Researcher: The target is ribosome-binding factor A from Bacteroidota: MDSKRQSQIGELIKRNFASVLMEQGSYIYGAAMVTVTYVKVSPDLAQAKIYLSIYNADDTDAVLQKIINHTHVLKQALVPKIKSQIRRIPQIFFFYDETVDEMYRVDTLFKNIKEMYPPSVQEEE

The starting binder is a nanobody, with both chains numbered sequentially: QLQLVESGGGLVQAGGSMRLSCAASRNFISYVVGWHRQAPGKQRELVAKILVLFAEYADSVKGRFTISRDNTKNTVYLQMNSLKVEDTAVYYCAAKAQSKKEPYWGQGTQVTVSS

Computed backbone of the complex, before any changes:
């Protein structure tokens, strides 16, 4: 459960990091489309988990890996946009947002889960 | 493709320690990496997983096992302390790209804890 301050910082980072991606994203991952879907801030306000959706990419995980590898550069671009509104800049971590993939499979997922997702997982092929 | 090679298994006395290694054939910093185990006649179960710096553990191993990673070596470790006979199993490394459902699996390494 997020405090009011955690939510405020999360929204601040979401808005401003979206701008960072619009300004600098193509230099890191080219033509792929990357959006910030949500940001979770730790209770001590020291860490921010930035969840991303990635479209128009042949290899989504390669794009995510490039973003992770450029964390320092991206954080440096973010800092000037938020420094006046928070005392301490949190450590930044990037994750893929799986919930966006589920949204694209909306109706089929809820209608016939047994047929799409057999009950057995971790079975040998 | 991503290949995973586990090492470090063997025979150990109850109460002892052992460290397993999972080496990847290429950088997998963006992957969820997990250790799973399967005892004879049992289903394979998740023991620990790590994504970036964030680790989670099965209740049965909390406080005894530690998962960590060394990105310079493309390797994830499982440090197992205070081992019990019940920890006897084949331990498998799995790595899953966050956008994919299917993980890559290693071949497994046997851990045997003797009383």
């Amino acid at each position: 459960m997020d405090s009011k301050r955690q939510s405020q910082i999360g929204e601040l980072i979401k808005r401003n990091f979206a701008s960072v991606l619009m300004e600098q994203g193509s230099y890191i991952y080219g033509a792929a489309m990357v959006t910030v879907t949500y940001v979770k801030v730790s209770p001590d306000l020291a860490q921010a988990k930035i969840y991303l959706s990635i479209y128009n990419a042949d290899d989504t995980d390669a794009v995510l890996q490039k973003i992770i590898n450029h964390t320092h550069v991206l954080k440096q671009a973010l800092v000037p946009k938020i420094k006046s509104q928070i005392r301490r800049i949190p450590q930044i971590f990037f994750f893929y947002d799986e919930t966006v993939d589920e949204m694209y499979r909306v109706d089929t997922l809820f209608k016939n889960i047994k047929e799409m997702y057999p009950p057995s997982v971790q079975e040998e092929e | 493709q991503l290949q995973l090679v586990e090492s470090g298994g063997g025979l150990v006395q109850a109460g002892g320690s052992m460290r397993l290694s999972c080496a990847a054939s290429r950088n997998f910093i963006s992957y969820v990496v997990g250790w799973h185990r399967q005892a004879p006649g049992k289903q394979r179960e998740l023991v620990a997983k790590i994504l970036v710096l964030f680790a989670e553990y099965a209740d049965s191993v909390k406080g005894r096992f530690t998962i960590s990673r060394d990105n310079t070596k493309n390797t994830v470790y499982l440090q197992m302390n205070s081992l019990k006979v019940e920890d006897t199993a084949v331990y498998y490394c799995a790595a899953k790209a966050q956008s994919k459902k299917e993980p890559y699996w290693g071949q497994g390494t046997q851990v045997t804890v003797s009383s």

Modeller: All structures and binding changes here are computational predictions, with no measurement to confirm them.

Researcher: Does the V52L variant represent an improvement in binding to the target?

Modeller: Yes, a predicted improvement, and it becomes the current lead. The starting design has no reliable pose, whereas L52, in CDR2, rests against the target's I68, F93 and F95. The longer leucine probably reaches this hydrophobic patch better than valine.

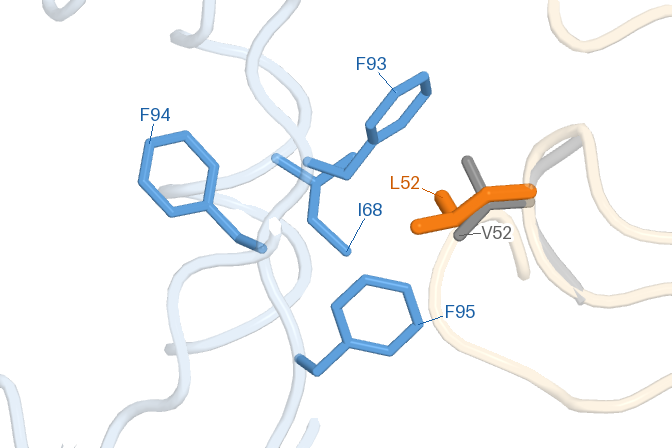
V52L near target I68, F93, F94 and F95, with the old side chain gray, the new one orange and target residues blue. Dashes in these pictures mark polar contacts in a single prediction; only those that persist from model to model count as bonds in the text.

Researcher: Gain, loss or no change from E56K?

Modeller: A large predicted loss. E56, in CDR2, only grazes target F110, yet with lysine the binder cannot be placed reliably. Charge reversal may matter, but that faint contact doesn't explain the drop.

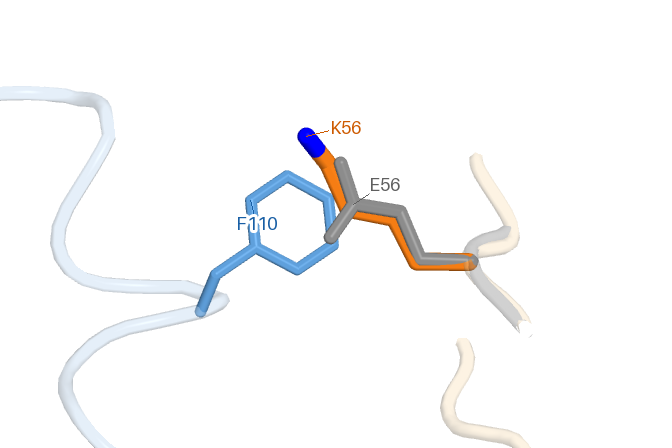
E56K beside target F110.

Researcher: Should E56R be avoided?

Modeller: Yes, predicted binding drops sharply. The light touch on target F110 again gives way to an uncertain pose, so arginine's broader cationic group is no substitute for glutamate either.

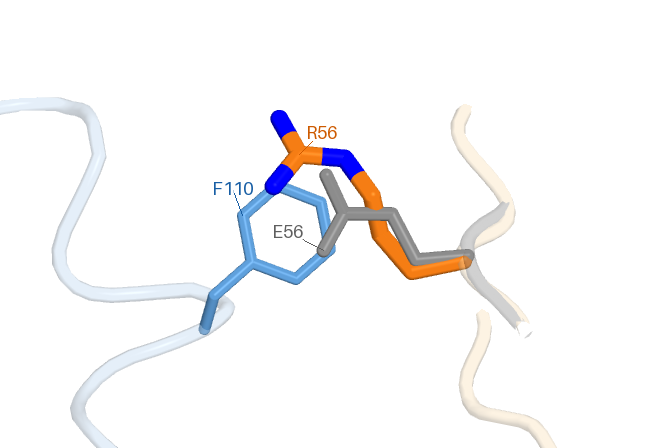
E56R beside target F110.

Researcher: Following E56Y, how does the binder compare with the current lead?

Modeller: It is expected to bind far worse, with no dependable pose. Tyrosine is uncharged, so added positive charge cannot explain all three losses. They share the removal of an acid and a gain in size, and either could matter. E56 stays.

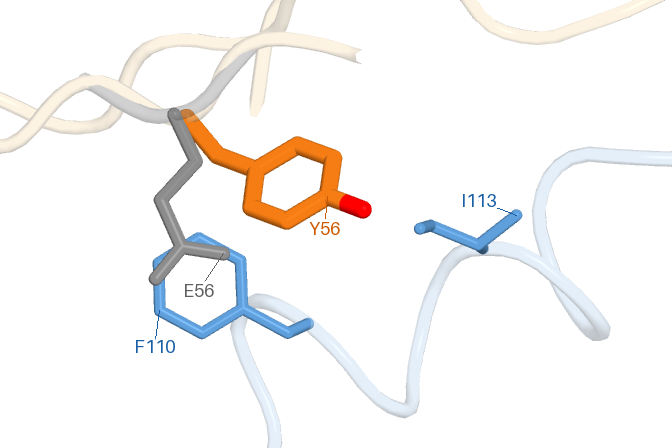
E56Y near target F110 and I113.

Researcher: Is the F54E variant an improvement over the current lead?

Modeller: No, it's a big step backward in predicted binding. F54, in CDR2, lies against Q47, K49, F93 and F95 on the target's strands, while glutamate leaves the pose unresolved. An acid might seem to suit target K49, but the ring's broad nonpolar face probably matters more.

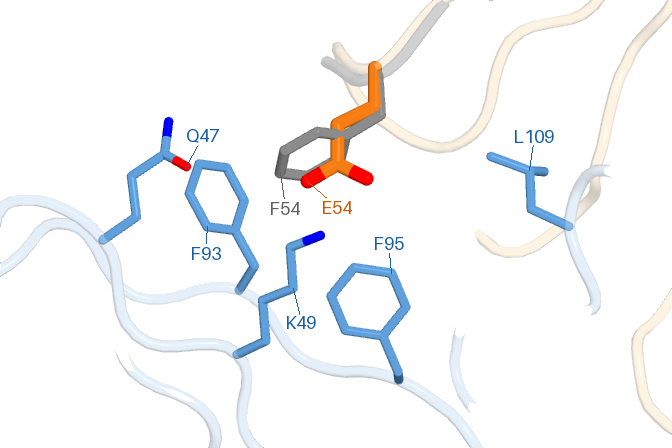
F54E among target Q47, K49, F93 and F95.

Researcher: Would K101D disrupt binding to the target?

Modeller: Yes, modelled binding is severely disrupted. K101, in CDR3, brushes target E102 and E115, and the aspartate variant finds no convincing placement. Putting a negative charge near those glutamates plausibly turns attraction into repulsion.

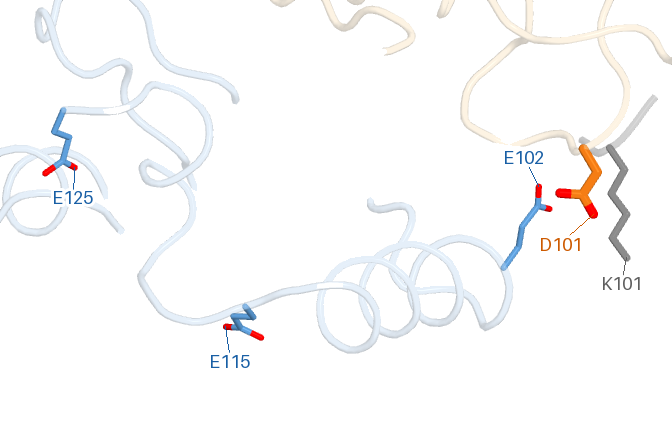
K101D with target E102, E115 and E125.

Researcher: Does the Q98Y variant represent an improvement in binding?

Modeller: No, a large predicted regression. Q98, in CDR3, sits against target L64 and Y96 and hydrogen-bonds to the latter's backbone. With tyrosine the pose becomes uncertain, perhaps because the bulky ring cannot fit where the slender amide makes that bond.

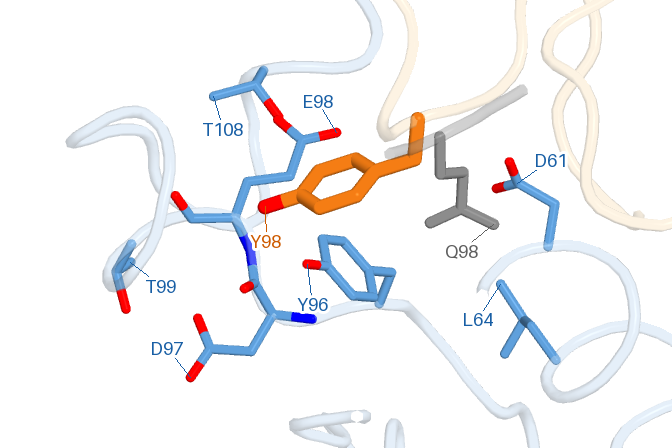
Q98Y near target D61, L64, Y96 and E98.

Researcher: Gain, loss or no change from G34Y?

Modeller: Essentially no change in computed binding, so it isn't carried forward. G34, in CDR1, skims target M116, while tyrosine finds no steady partner. The pose shifts, and binder L46 loses its packing against target I113. The ring seems tolerated without adding anything.

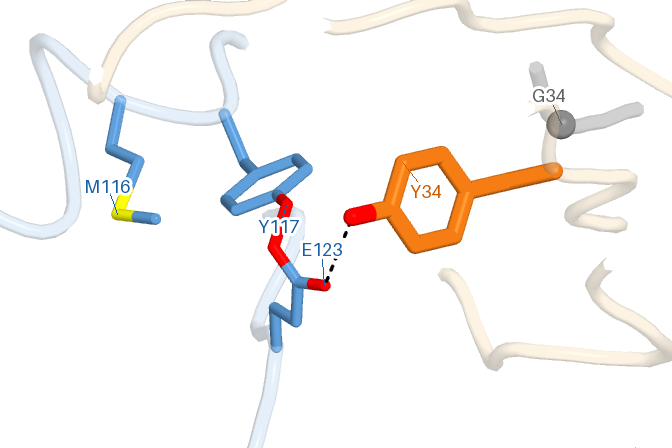
G34Y with target M116, Y117 and E123.

Researcher: Should K96R be avoided?

Modeller: No, it boosts predicted binding and joins V52L in the current lead. K96, in CDR3, packs against target E115, whereas arginine just reaches target E98 in a shifted pose that separates binder L46 from target I113. Arginine keeps the positive charge with longer reach, which may suit these acidic residues, though so light a contact doesn't fully explain the gain.

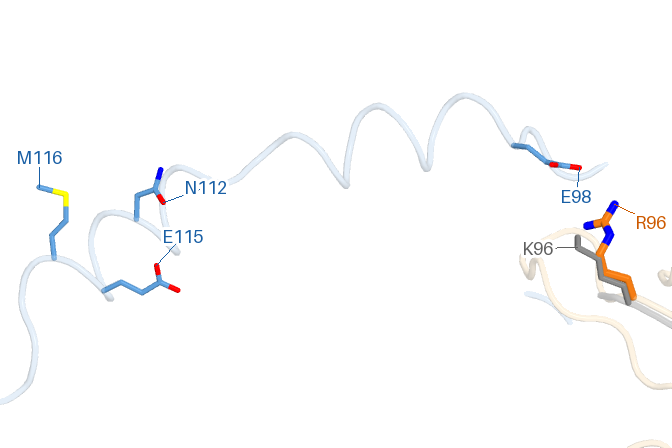
K96R with target E98, N112, E115 and M116.

Researcher: Following S30H, how does the binder compare with the current lead?

Modeller: It is predicted to bind far worse. S30, in CDR1, tucks against L64 and Q65 on a target helix, and histidine leaves no trustworthy pose. There is probably too little room for a ring.

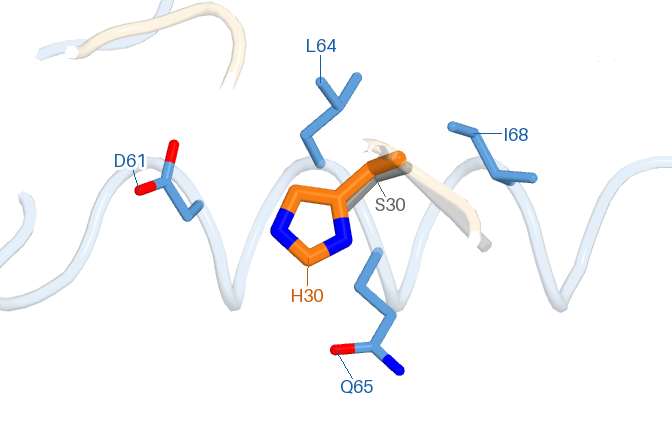
S30H near target D61, L64, Q65 and I68.

Researcher: Is the F54L variant an improvement over the current lead?

Modeller: No, computed binding takes a large step backward. Phenylalanine spans target Q47, K49, F93 and F95, while the leucine variant cannot be positioned with confidence. Hydrophobicity alone appears insufficient, which points to the size and flatness of the ring.

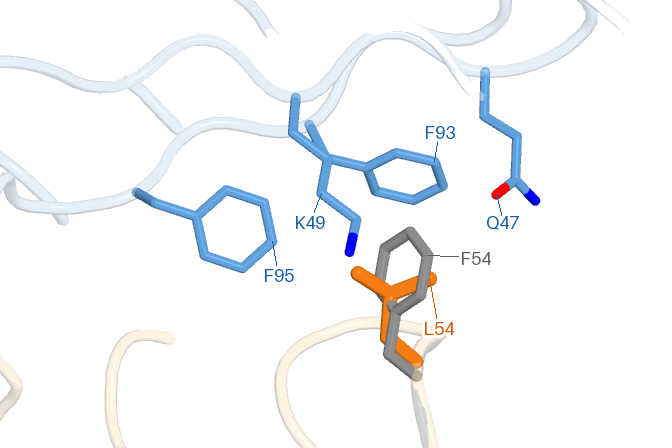
F54L among target Q47, K49, F93 and F95.

Researcher: Would F54E disrupt binding now that the binder carries R96?

Modeller: Yes, the predicted disruption is again severe. The ring's packing on the target strands goes, and no clear pose remains. R96 apparently cannot compensate, so F54 stays.

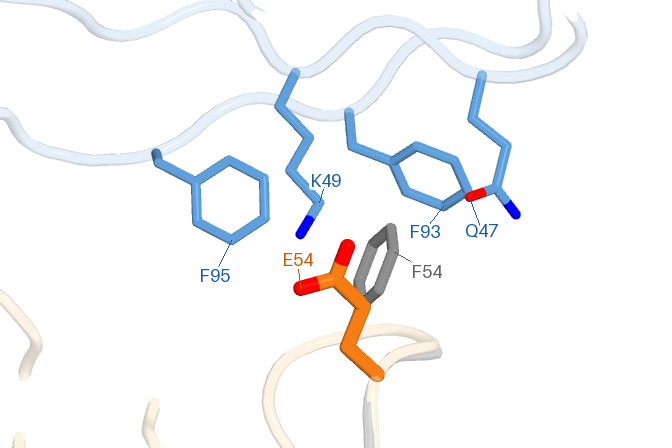
F54E with target Q47, K49, F93 and F95.

Researcher: Does the L51V variant represent an improvement in binding?

Modeller: Yes, a modelled improvement, and it joins V52L/K96R in the current lead. Both side chains at this CDR2 position contact target F95, but the pose shifts. Binder Q98 gains packing against that same ring, while binder S99 loses a backbone hydrogen bond to target D61. The shorter valine may let the loops settle better around target F95.

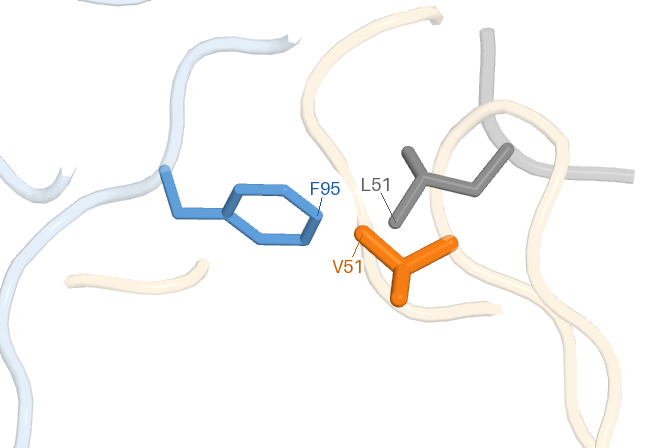
L51V beside target F95.

Researcher: Gain, loss or no change from L53A?

Modeller: A large computed loss. L53, in CDR2, leans on target F93, and alanine leaves the binder without a reliable placement. A methyl group is probably too small to cover that aromatic surface.

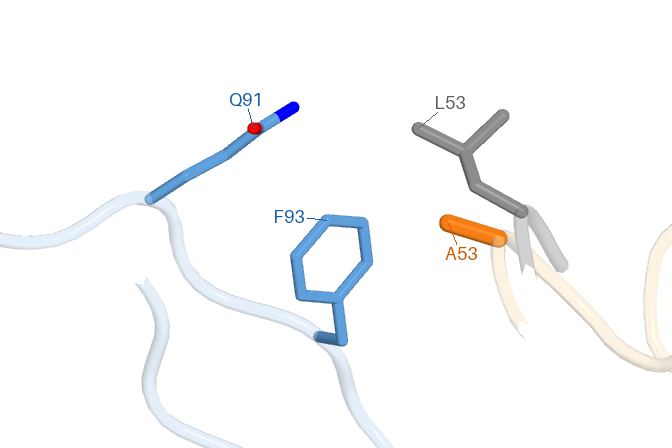
L53A near target Q91 and F93.

Researcher: Should R96G be avoided?

Modeller: Yes, binding is expected to fall steeply. In the current lead, R96 forms a salt bridge with target E98, while glycine gives no settled pose. Losing the charge pair is a likely cause, and glycine may also loosen CDR3.

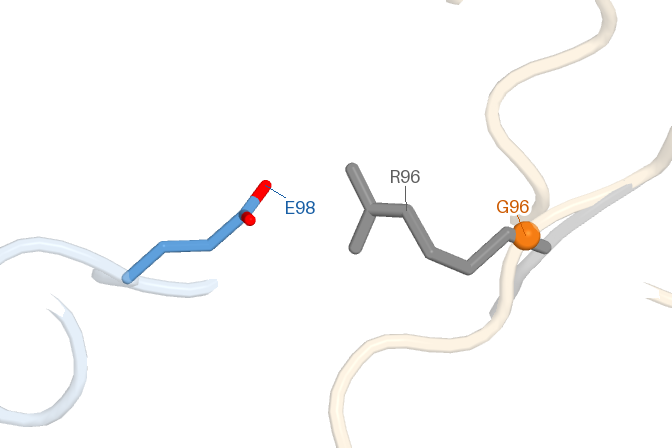
R96G beside target E98.

Researcher: Following Q98F, how does the binder compare with the current lead?

Modeller: Its predicted binding is far worse. Q98 now contacts target L64, F95 and Y96 and still hydrogen-bonds to the Y96 backbone. Phenylalanine's side chain cannot make that bond, and the pose becomes uncertain. As with tyrosine, a ring seems a poor replacement for the flexible amide.

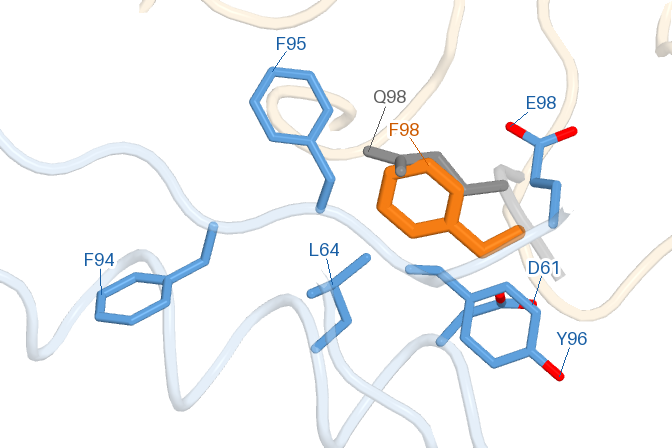
Q98F near target L64, F95 and Y96.

Researcher: Which design ranks best overall?

Modeller: L51V/V52L/K96R, which has a confidently modelled interface and is predicted to bind far better than the start: QLQLVESGGGLVQAGGSMRLSCAASRNFISYVVGWHRQAPGKQRELVAKIVLLFAEYADSVKGRFTISRDNTKNTVYLQMNSLKVEDTAVYYCAARAQSKKEPYWGQGTQVTVSS

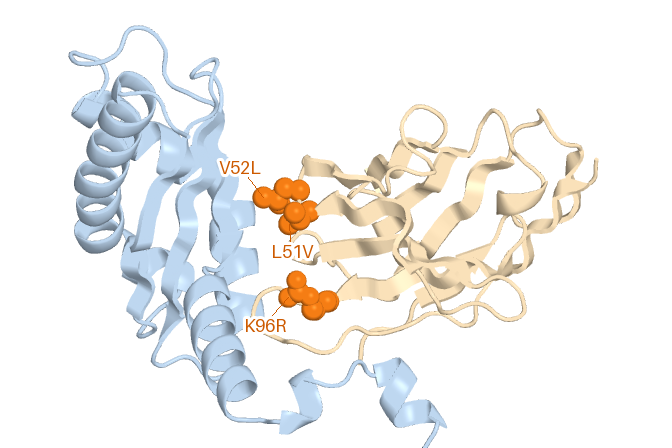
The final complex, with the target pale blue, the binder pale orange and side chains that differ from the start as orange spheres.

Researcher: What does this target want from a binder?

Modeller: The predictions favor a hydrophobic CDR2 over target I68, F93 and F95, with compact valine at binder position 51, leucines at 52 and 53, and phenylalanine at 54. In CDR1, N27, I29 and a small S30 lie along the target helix around Q65.

In CDR3, they favor glutamine at 98 to bond with the backbone of target Y96, and positive side chains facing acids: binder R96 pairs with target E98, and binder K100 with target D61, although no variant tests K100.

They disfavor rings at binder positions 30 and 98, trimming 53 or 96, and replacing the aromatic at 54. They also favor keeping the binder's E56 and avoiding an acid at 101, though contacts don't explain the former, and K101 ends up near the like-charged target R105.